# Substitutions in a nanobody against a Cytophagia DUF4783 domain-containing protein

Target, the DUF4783 domain-containing protein from Cytophagia (possibly a single domain of it): MKNSKNIFFTLFVLCTLCGFMSGANSREAEIAEIIRGSIKTGNAHTLAGHFERHLELVIDAEQVDFRHVGEGQAELILKNFFKKYPPKDFKYGFQGMASKVRYCTATYQVANGSNFQVYILMRVTDKDYRINTLHFKKE

Starting nanobody binder, numbered sequentially like the target: QVQLQESGGGLVQPGGSLRLSCAASGTSFNPFAMGWYRQAPGKERELVASILSRRDIEYAESVEGRFTISRDNVKNTLYLQMNSLKPEDTAMYYCRDDIRGSWGQGTQVTVSS

Here is the predicted structure of the unmutated complex.
Amino acid sequence: MKNSKNIFFTLFVLCTLCGFMSGANSREAEIAEIIRGSIKTGNAHTLAGHFERHLELVIDAEQVDFRHVGEGQAELILKNFFKKYPPKDFKYGFQGMASKVRYCTATYQVANGSNFQVYILMRVTDKDYRINTLHFKKE
Amino acid sequence: QVQLQESGGGLVQPGGSLRLSCAASGTSFNPFAMGWYRQAPGKERELVASILSRRDIEYAESVEGRFTISRDNVKNTLYLQMNSLKPEDTAMYYCRDDIRGSWGQGTQVTVSS
């Protein structure tokens, strides 16, 4: 229980407020920027490079609701999503952490006016960050 | 702002069951990281269970196997099914939006013979 949600709650606040954790913070910032850049440019291939083998993928506007979809299929779904809803901008919002996960919200702005709320959860293993959950919910 | 309202607490005998509900509302509501916390008299608030996605759910060791957290995204409602309740489960139970830091007002669970 020492690395439980009590520690998660404390670590979440400390890590968020400090923003200076050494190599782990630097690695997280690098990956966050790669993810932001790939989504902002509609690059499903680069984004999928950071997927777990299977992930939860939800896109409510397209009736996509997979608890467990393969990374290859998820890449194809996102390629079509980015084509149909071309990205104008992508901005991170709230963020949080637990012992082996990092998660955040973001706003996906579509070039043609509609926006999506985005939720991203990454599982962390030995400094490897893999997307376990990805949601796009239309505003 | 997200607003959280717990319900389903009460008095129950040891070995019994309760189901807590947390209704979430607000103009920007749809947090994906939600949790249940509890606070017994004289003790610090502690995590009971957290659902971060359908694939990532965490439980306190003391409740694992007895409690089940779940979520209904259509109703924007978080649940905690509590089975095989013990006197040490007696506490005020709070719903929390783990990403925004918002708390509900709590619902009392009392397990006694």

All structures and binding effects here were predicted by computation, and none was measured.

## Round 1: A33P and D56N

The binder's Ala33, in CDR1, rested against target Tyr103, while its Asp56, in CDR2, touched target Leu121 and formed a salt bridge with Arg123. The double variant was predicted to bind far more strongly than the starting design and became the template for further substitutions.

Pro33 also reached target Tyr119. Asn56 kept the Leu121 contact and hydrogen-bonded to target Arg123 and Asn132, and binder Arg55 gained a bond to Asn132. This round alone could not divide the credit.

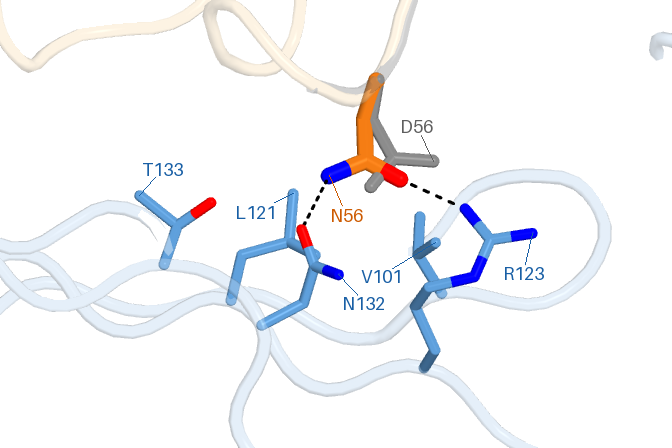
D56N near target Leu121, Arg123 and Asn132, with the old side chain gray, the new one orange and target residues blue. In every panel, a dashed line is a polar contact in that particular model; the text counts only contacts that most of the models share.

## Round 2: S53T and R55G

In CDR2, Ser53 hydrogen-bonded to target Thr133. Binder Arg55 lay against target Leu55, Glu56 and Arg67 and bonded to His68, Asn132 and the His54 backbone. The model suggested that the pair left affinity far lower than before.

No reliable binding arrangement emerged, so neither substitution could be singled out.

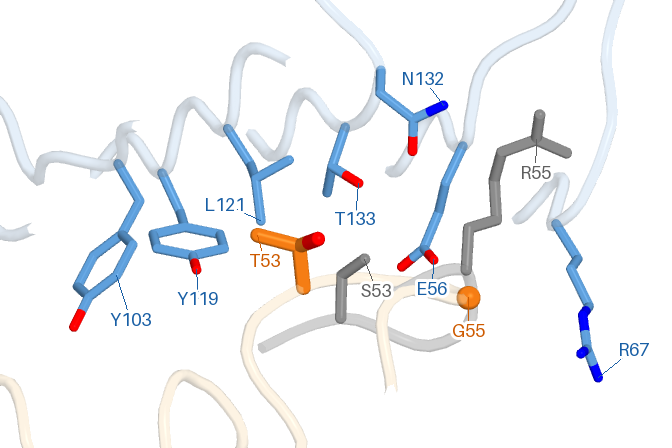
S53T and R55G, laid onto the template's pose, near target Glu56, Arg67 and Thr133.

## Round 3: S53N and R55I

The same binder positions were changed: the serine at target Thr133 and the arginine at His68 and Asn132. This variant was expected to bind much less strongly.

Asn53 kept the Thr133 bond and touched target Glu56, but Ile55 retained only its contact with Arg67. Lost polar contacts, crowding at position 53, or both may have been responsible.

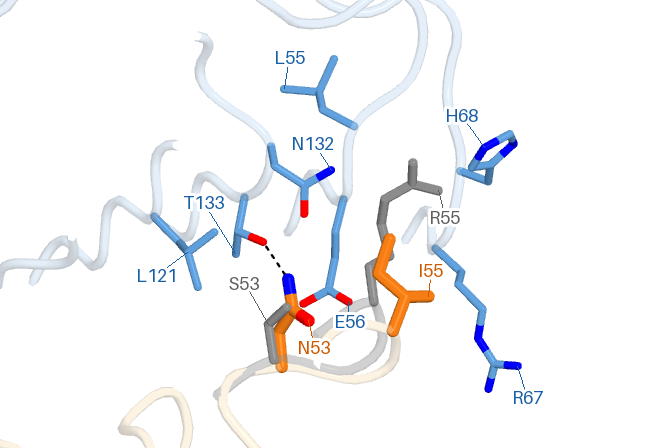
S53N and R55I near target Glu56, Arg67, His68 and Thr133.

## Round 4: I99L

Ile99, in CDR3, sat against target Phe94, Tyr103 and Cys104. In the model, the leucine form gripped the target about as tightly, and the template kept isoleucine.

Leu99 held both aromatic contacts and traded Cys104 for Thr105, suggesting that either branched hydrocarbon suited this patch.

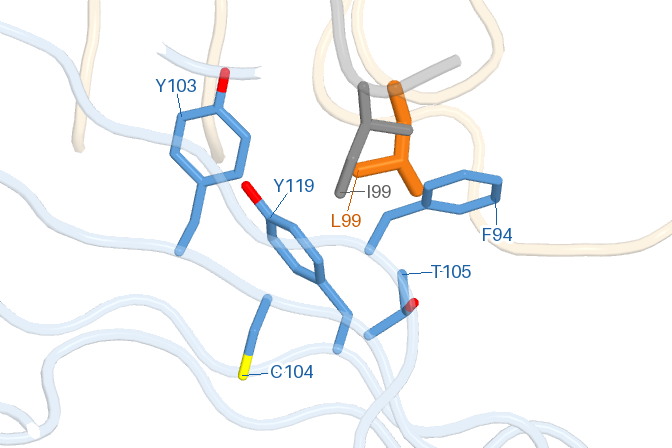
I99L near target Phe94, Tyr103, Cys104 and Thr105.

## Round 5: Y59F

Tyr59, in CDR2, had no lasting contact with the target. The computed effect of removing its hydroxyl was roughly neutral, and the substitution was not kept.

Phe59 likewise stayed clear of the target, which probably explained the indifference.

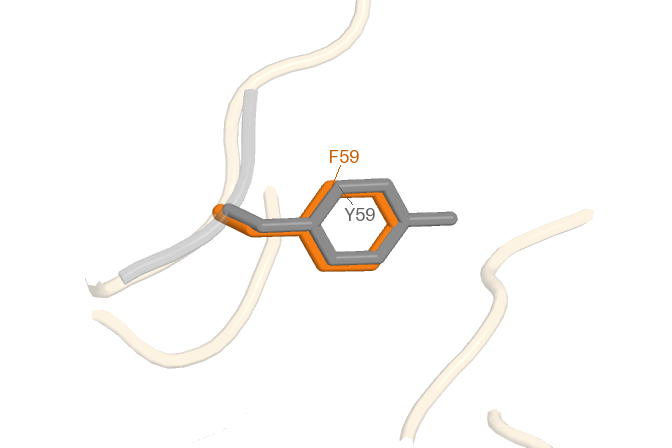
Y59F, with no target residue close enough to be drawn.

## Round 6: P33A

Binder Pro33 touched target Tyr103 and Tyr119. Restoring alanine left predicted binding about where it was, and proline stayed in the template.

Ala33 lost Tyr119 at little apparent cost. Since this variant differed from the starting design only by D56N, that substitution probably supplied the gain in round 1.

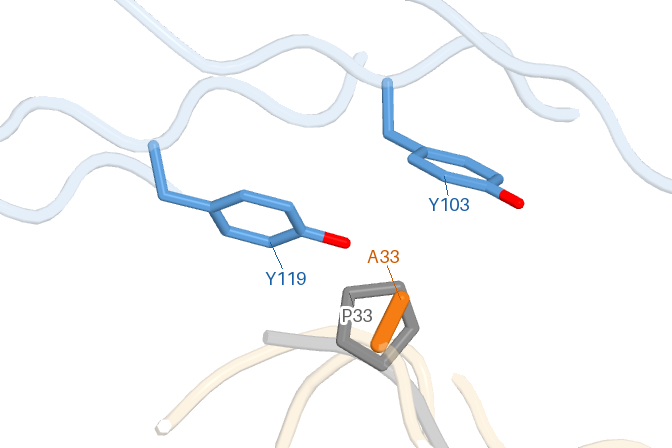
P33A near target Tyr103 and Tyr119.

## Round 7: S53T

Binder Ser53, the partner of target Thr133, was now changed alone. The variant was predicted to show far weaker binding than the template.

Thr53 touched target Tyr119, Leu121 and Thr133 but lost the hydrogen bond. Nearby, binder Arg54 lost its backbone bond to target Glu56, and Arg55 its bond to His68. The extra methyl group seemed to disturb a tightly fitted loop, and could by itself have accounted for round 2.

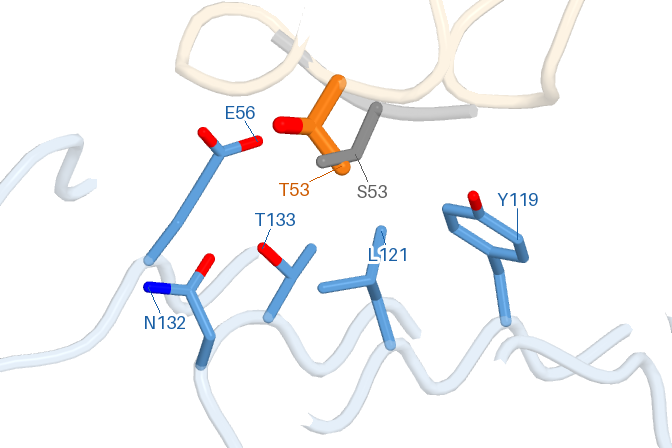
S53T near target Tyr119, Leu121 and Thr133.

## Round 8: S53F

An aromatic ring replaced the binder's small serine at target Thr133. The model put affinity far lower than before.

It found no dependable placement for the binder, consistent with a site too cramped for a ring.

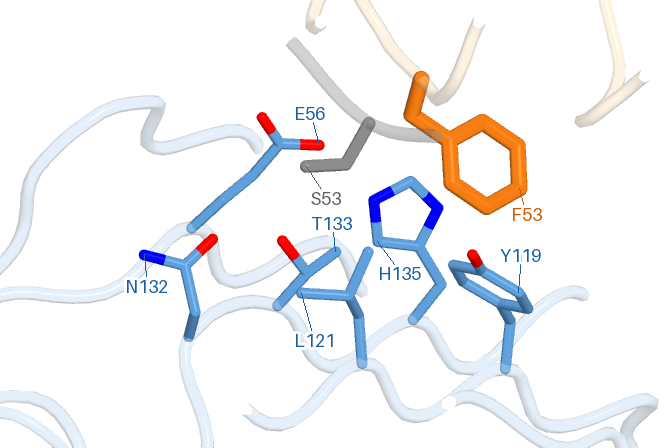
S53F near target Glu56, Tyr119, Leu121 and Thr133.

## Round 9: R55D

This substitution reversed the charge of binder Arg55, which touched target Glu56 and Arg67 and bonded to His68 and Asn132. The variant was expected to bind more strongly and became the template.

Asp55 formed a salt bridge with target Arg67, kept a hydrogen bond to His68 and bonded through the backbone to Arg123. Binder Glu58 also gained a bond to the target's Ser99 backbone. An acid presumably suited these basic neighbors better than another positive charge had.

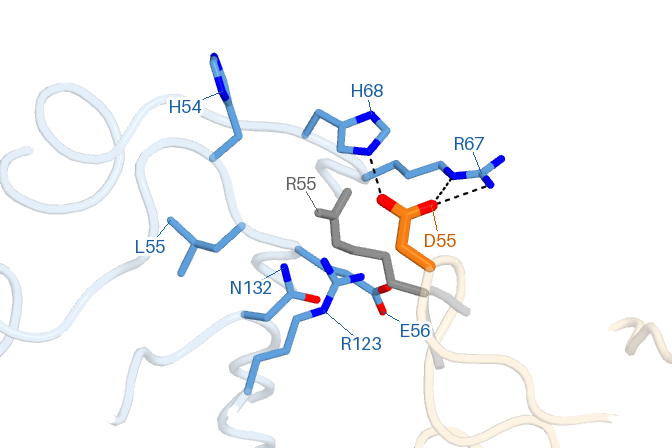
R55D near target Arg67, His68 and Arg123.

## Round 10: N56F

Binder Asn56 touched target Leu121 and hydrogen-bonded to Arg123 and Asn132. The phenylalanine form held the target less tightly in the model and was set aside.

Phe56 lay against all of these and Val101, but made no hydrogen bonds. Broader packing apparently could not replace the amide's polar contacts.

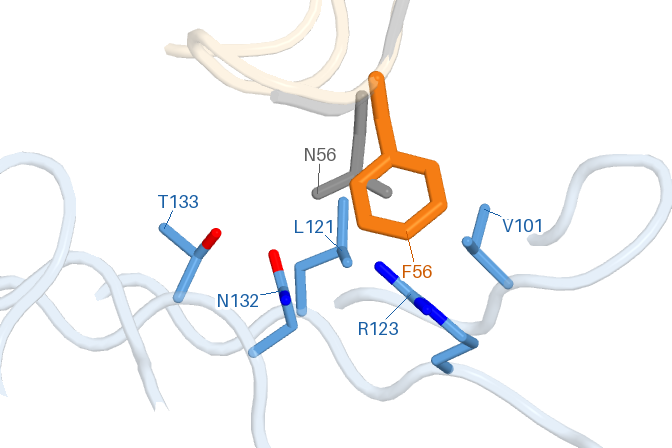
N56F near target Val101, Leu121, Arg123 and Asn132.

## Round 11: N56K

Lysine replaced the same binder amide linking target Arg123 and Asn132. The computed effect on binding was strongly unfavorable.

The binder shifted, and Lys56 touched only target Val101. Repulsion from Arg123 was a plausible cause. However, aspartate had also been inferior here, so the amide's hydrogen-bonding pattern probably mattered as well as charge.

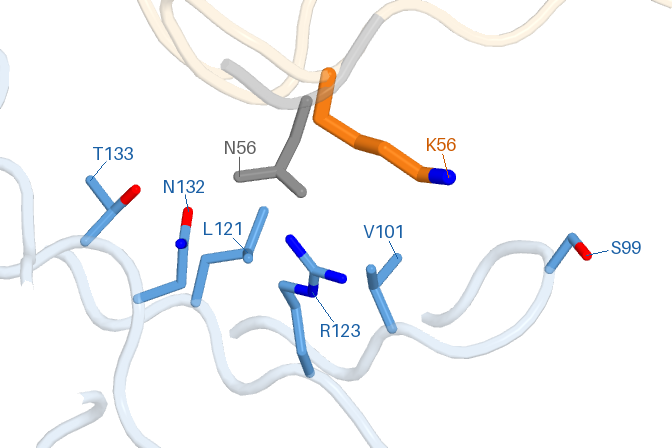
N56K near target Val101, Arg123 and Asn132.

## Round 12: S53G

This substitution removed the binder side chain that bonded to target Thr133. It shifted predicted binding unfavorably.

Gly53 only grazed target Glu56 and Thr133. The penalty was milder than for larger residues, suggesting that the site needed both small size and a well-placed hydroxyl.

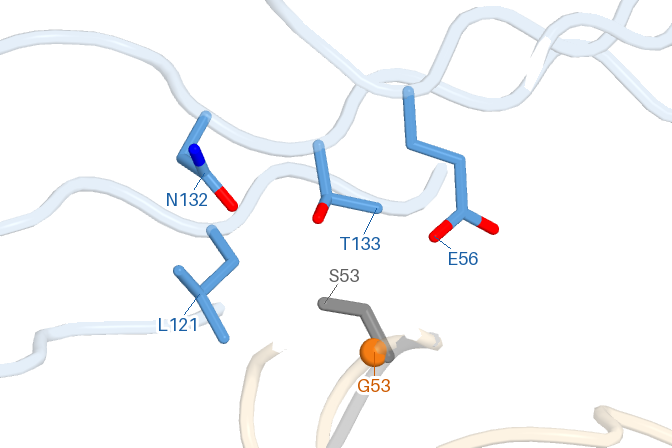
S53G near target Glu56 and Thr133.

## Round 13: D55R and I99F

Binder Asp55 paired with target Arg67 and His68, while binder Ile99 rested on target Phe94, Tyr103 and Thr105. The double variant was predicted to bind far more weakly than the template.

Arg55 kept a bond to His68 but lost the Arg67 salt bridge. Phe99 left the aromatic residues for target Thr105 and Gln117. Undoing round 9 likely contributed, but the share due to I99F was not isolated.

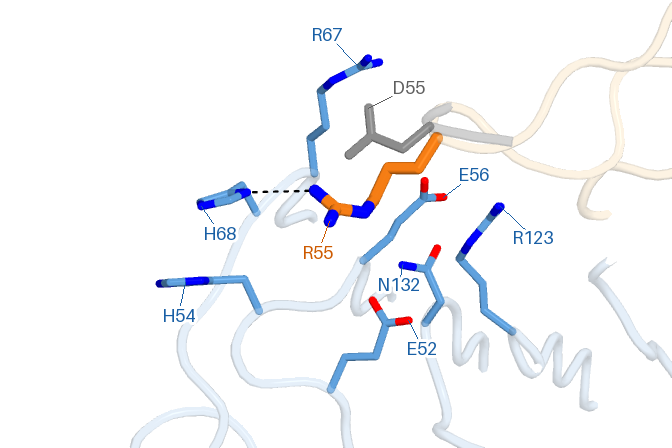
D55R near target Glu56, Arg67, His68 and Asn132.

## Round 14: P31A and S53L

Pro31, in CDR1, had no persistent target contact, whereas binder Ser53 bonded to target Thr133. The model suggested that changing both left affinity much lower.

No credible pose was obtained. Leucine fitted the pattern of poorly tolerated bulk at position 53, although P31A was not tested separately.

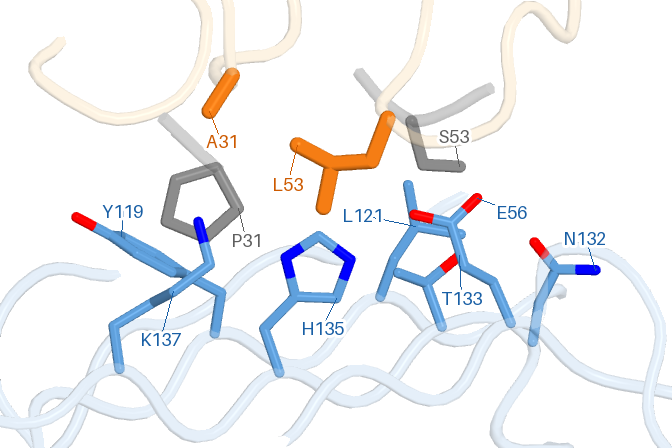
P31A and S53L near target Tyr119, Thr133 and His135.

## Round 15: L52P

Leu52, in CDR2, leaned on target Tyr103 and made a backbone hydrogen bond to Tyr119. The proline variant was expected to bind less strongly and was dropped.

Pro52 kept both interactions and added target Val101, so the contacts did not explain the decline. Proline may have strained the loop.

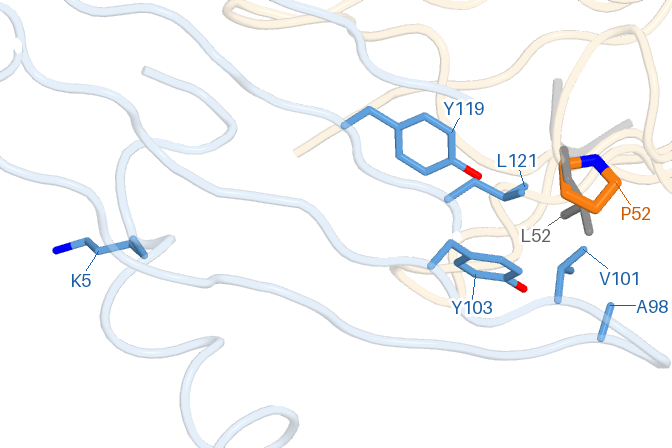
L52P near target Val101, Tyr103 and Tyr119.

## Round 16: P33F

Binder Pro33 lay against target Tyr103 and Tyr119. With phenylalanine there, the modelled grip on the target was looser.

Phe33 touched the same tyrosines, but binder Phe32 lost Tyr119 and binder Ile99 lost Tyr103. The large ring probably displaced its neighbors where alanine and proline had both fitted.

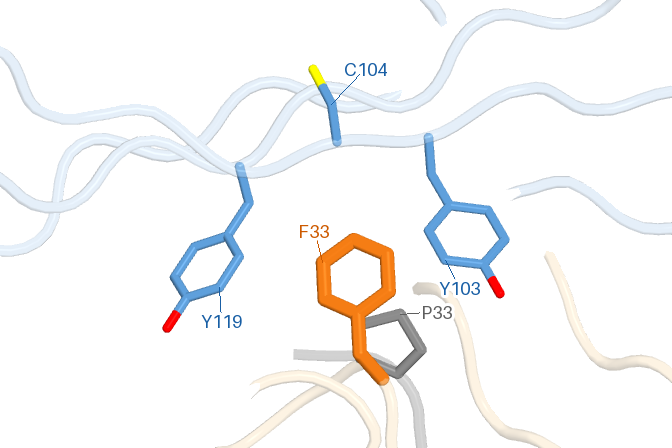
P33F near target Tyr103 and Tyr119.

## Round 17: L52Y

Tyrosine replaced binder Leu52, which contacted target Tyr103 and, through the backbone, Tyr119. The computed effect was favorable, and the variant became the template.

Tyr52 preserved those interactions, spread across target Ala98, Val101 and Leu121, and hydrogen-bonded to Lys5. Its ring apparently covered a hydrophobic surface that leucine and proline had left partly unused, outweighing the loss of binder Glu58's bond to target Ser99.

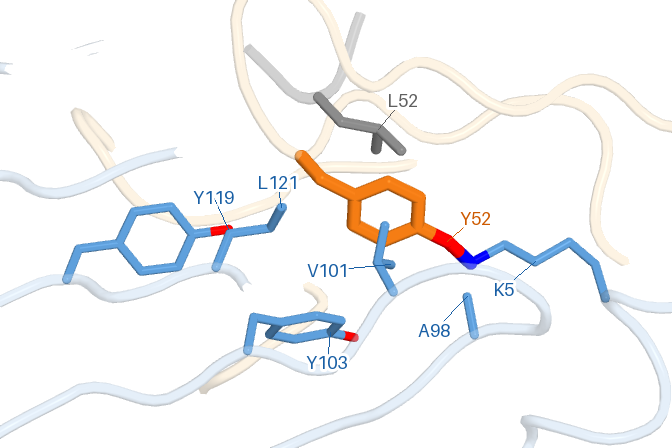
L52Y near target Lys5, Ala98, Val101, Tyr103 and Leu121.

## Round 18: S50Q

Ser50, in CDR2, only brushed target Lys5. Glutamine shifted predicted binding unfavorably and was not adopted.

Gln50 found no stable partner, while binder Asp55 lost packing against target Arg67 and binder Ile99 lost Tyr103 and Cys104. The longer side chain may have unsettled the fit indirectly.

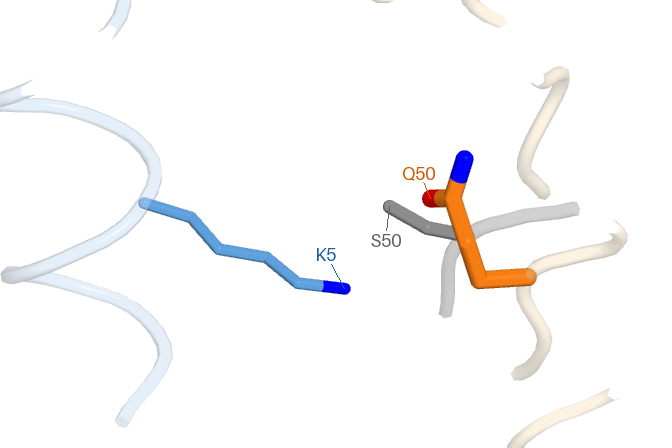
S50Q near target Lys5.

## The final design

The best design came from round 17 and carried A33P, L52Y, R55D and D56N. It was predicted to bind far more strongly than the starting nanobody, with a confidently modelled interface.

Final sequence: QVQLQESGGGLVQPGGSLRLSCAASGTSFNPFPMGWYRQAPGKERELVASIYSRDNIEYAESVEGRFTISRDNVKNTLYLQMNSLKPEDTAMYYCRDDIRGSWGQGTQVTVSS

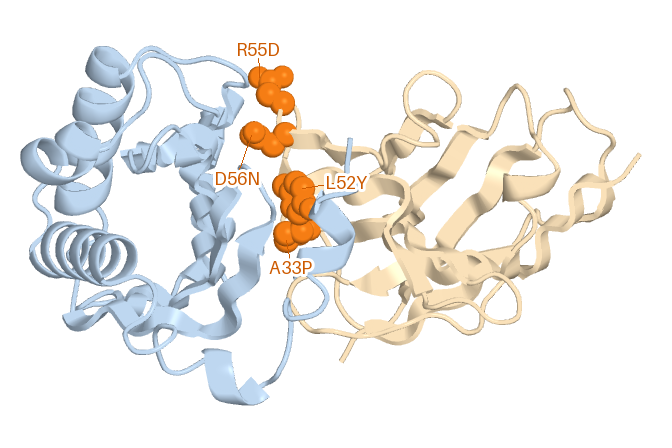
The final complex, with the target pale blue, the binder pale orange and side chains that differ from the start as orange spheres.

## What this target wants from a binder

The predictions favored an interface centered on CDR2. Binder position 52 did best with tyrosine, covering the hydrophobic surface around target Val101, Tyr103 and Leu121. Position 53 needed serine at target Thr133, position 55 preferred aspartate beside Arg67 and His68, and position 56 preferred asparagine between Arg123 and Asn132. Binder Arg54 formed salt bridges with target Glu56 and Asp65, though it was never varied.

Around this core, the predictions favored a compact residue at binder position 33 against target Tyr103, and isoleucine or leucine at position 99 against Phe94 and Tyr103. They argued against any replacement tried for Ser53, positive charge at 55 or 56, phenylalanine at 33 or 56, proline at 52 and glutamine at 50. Added bulk seemed to help only where it covered available surface and preserved the loop's key hydrogen bonds.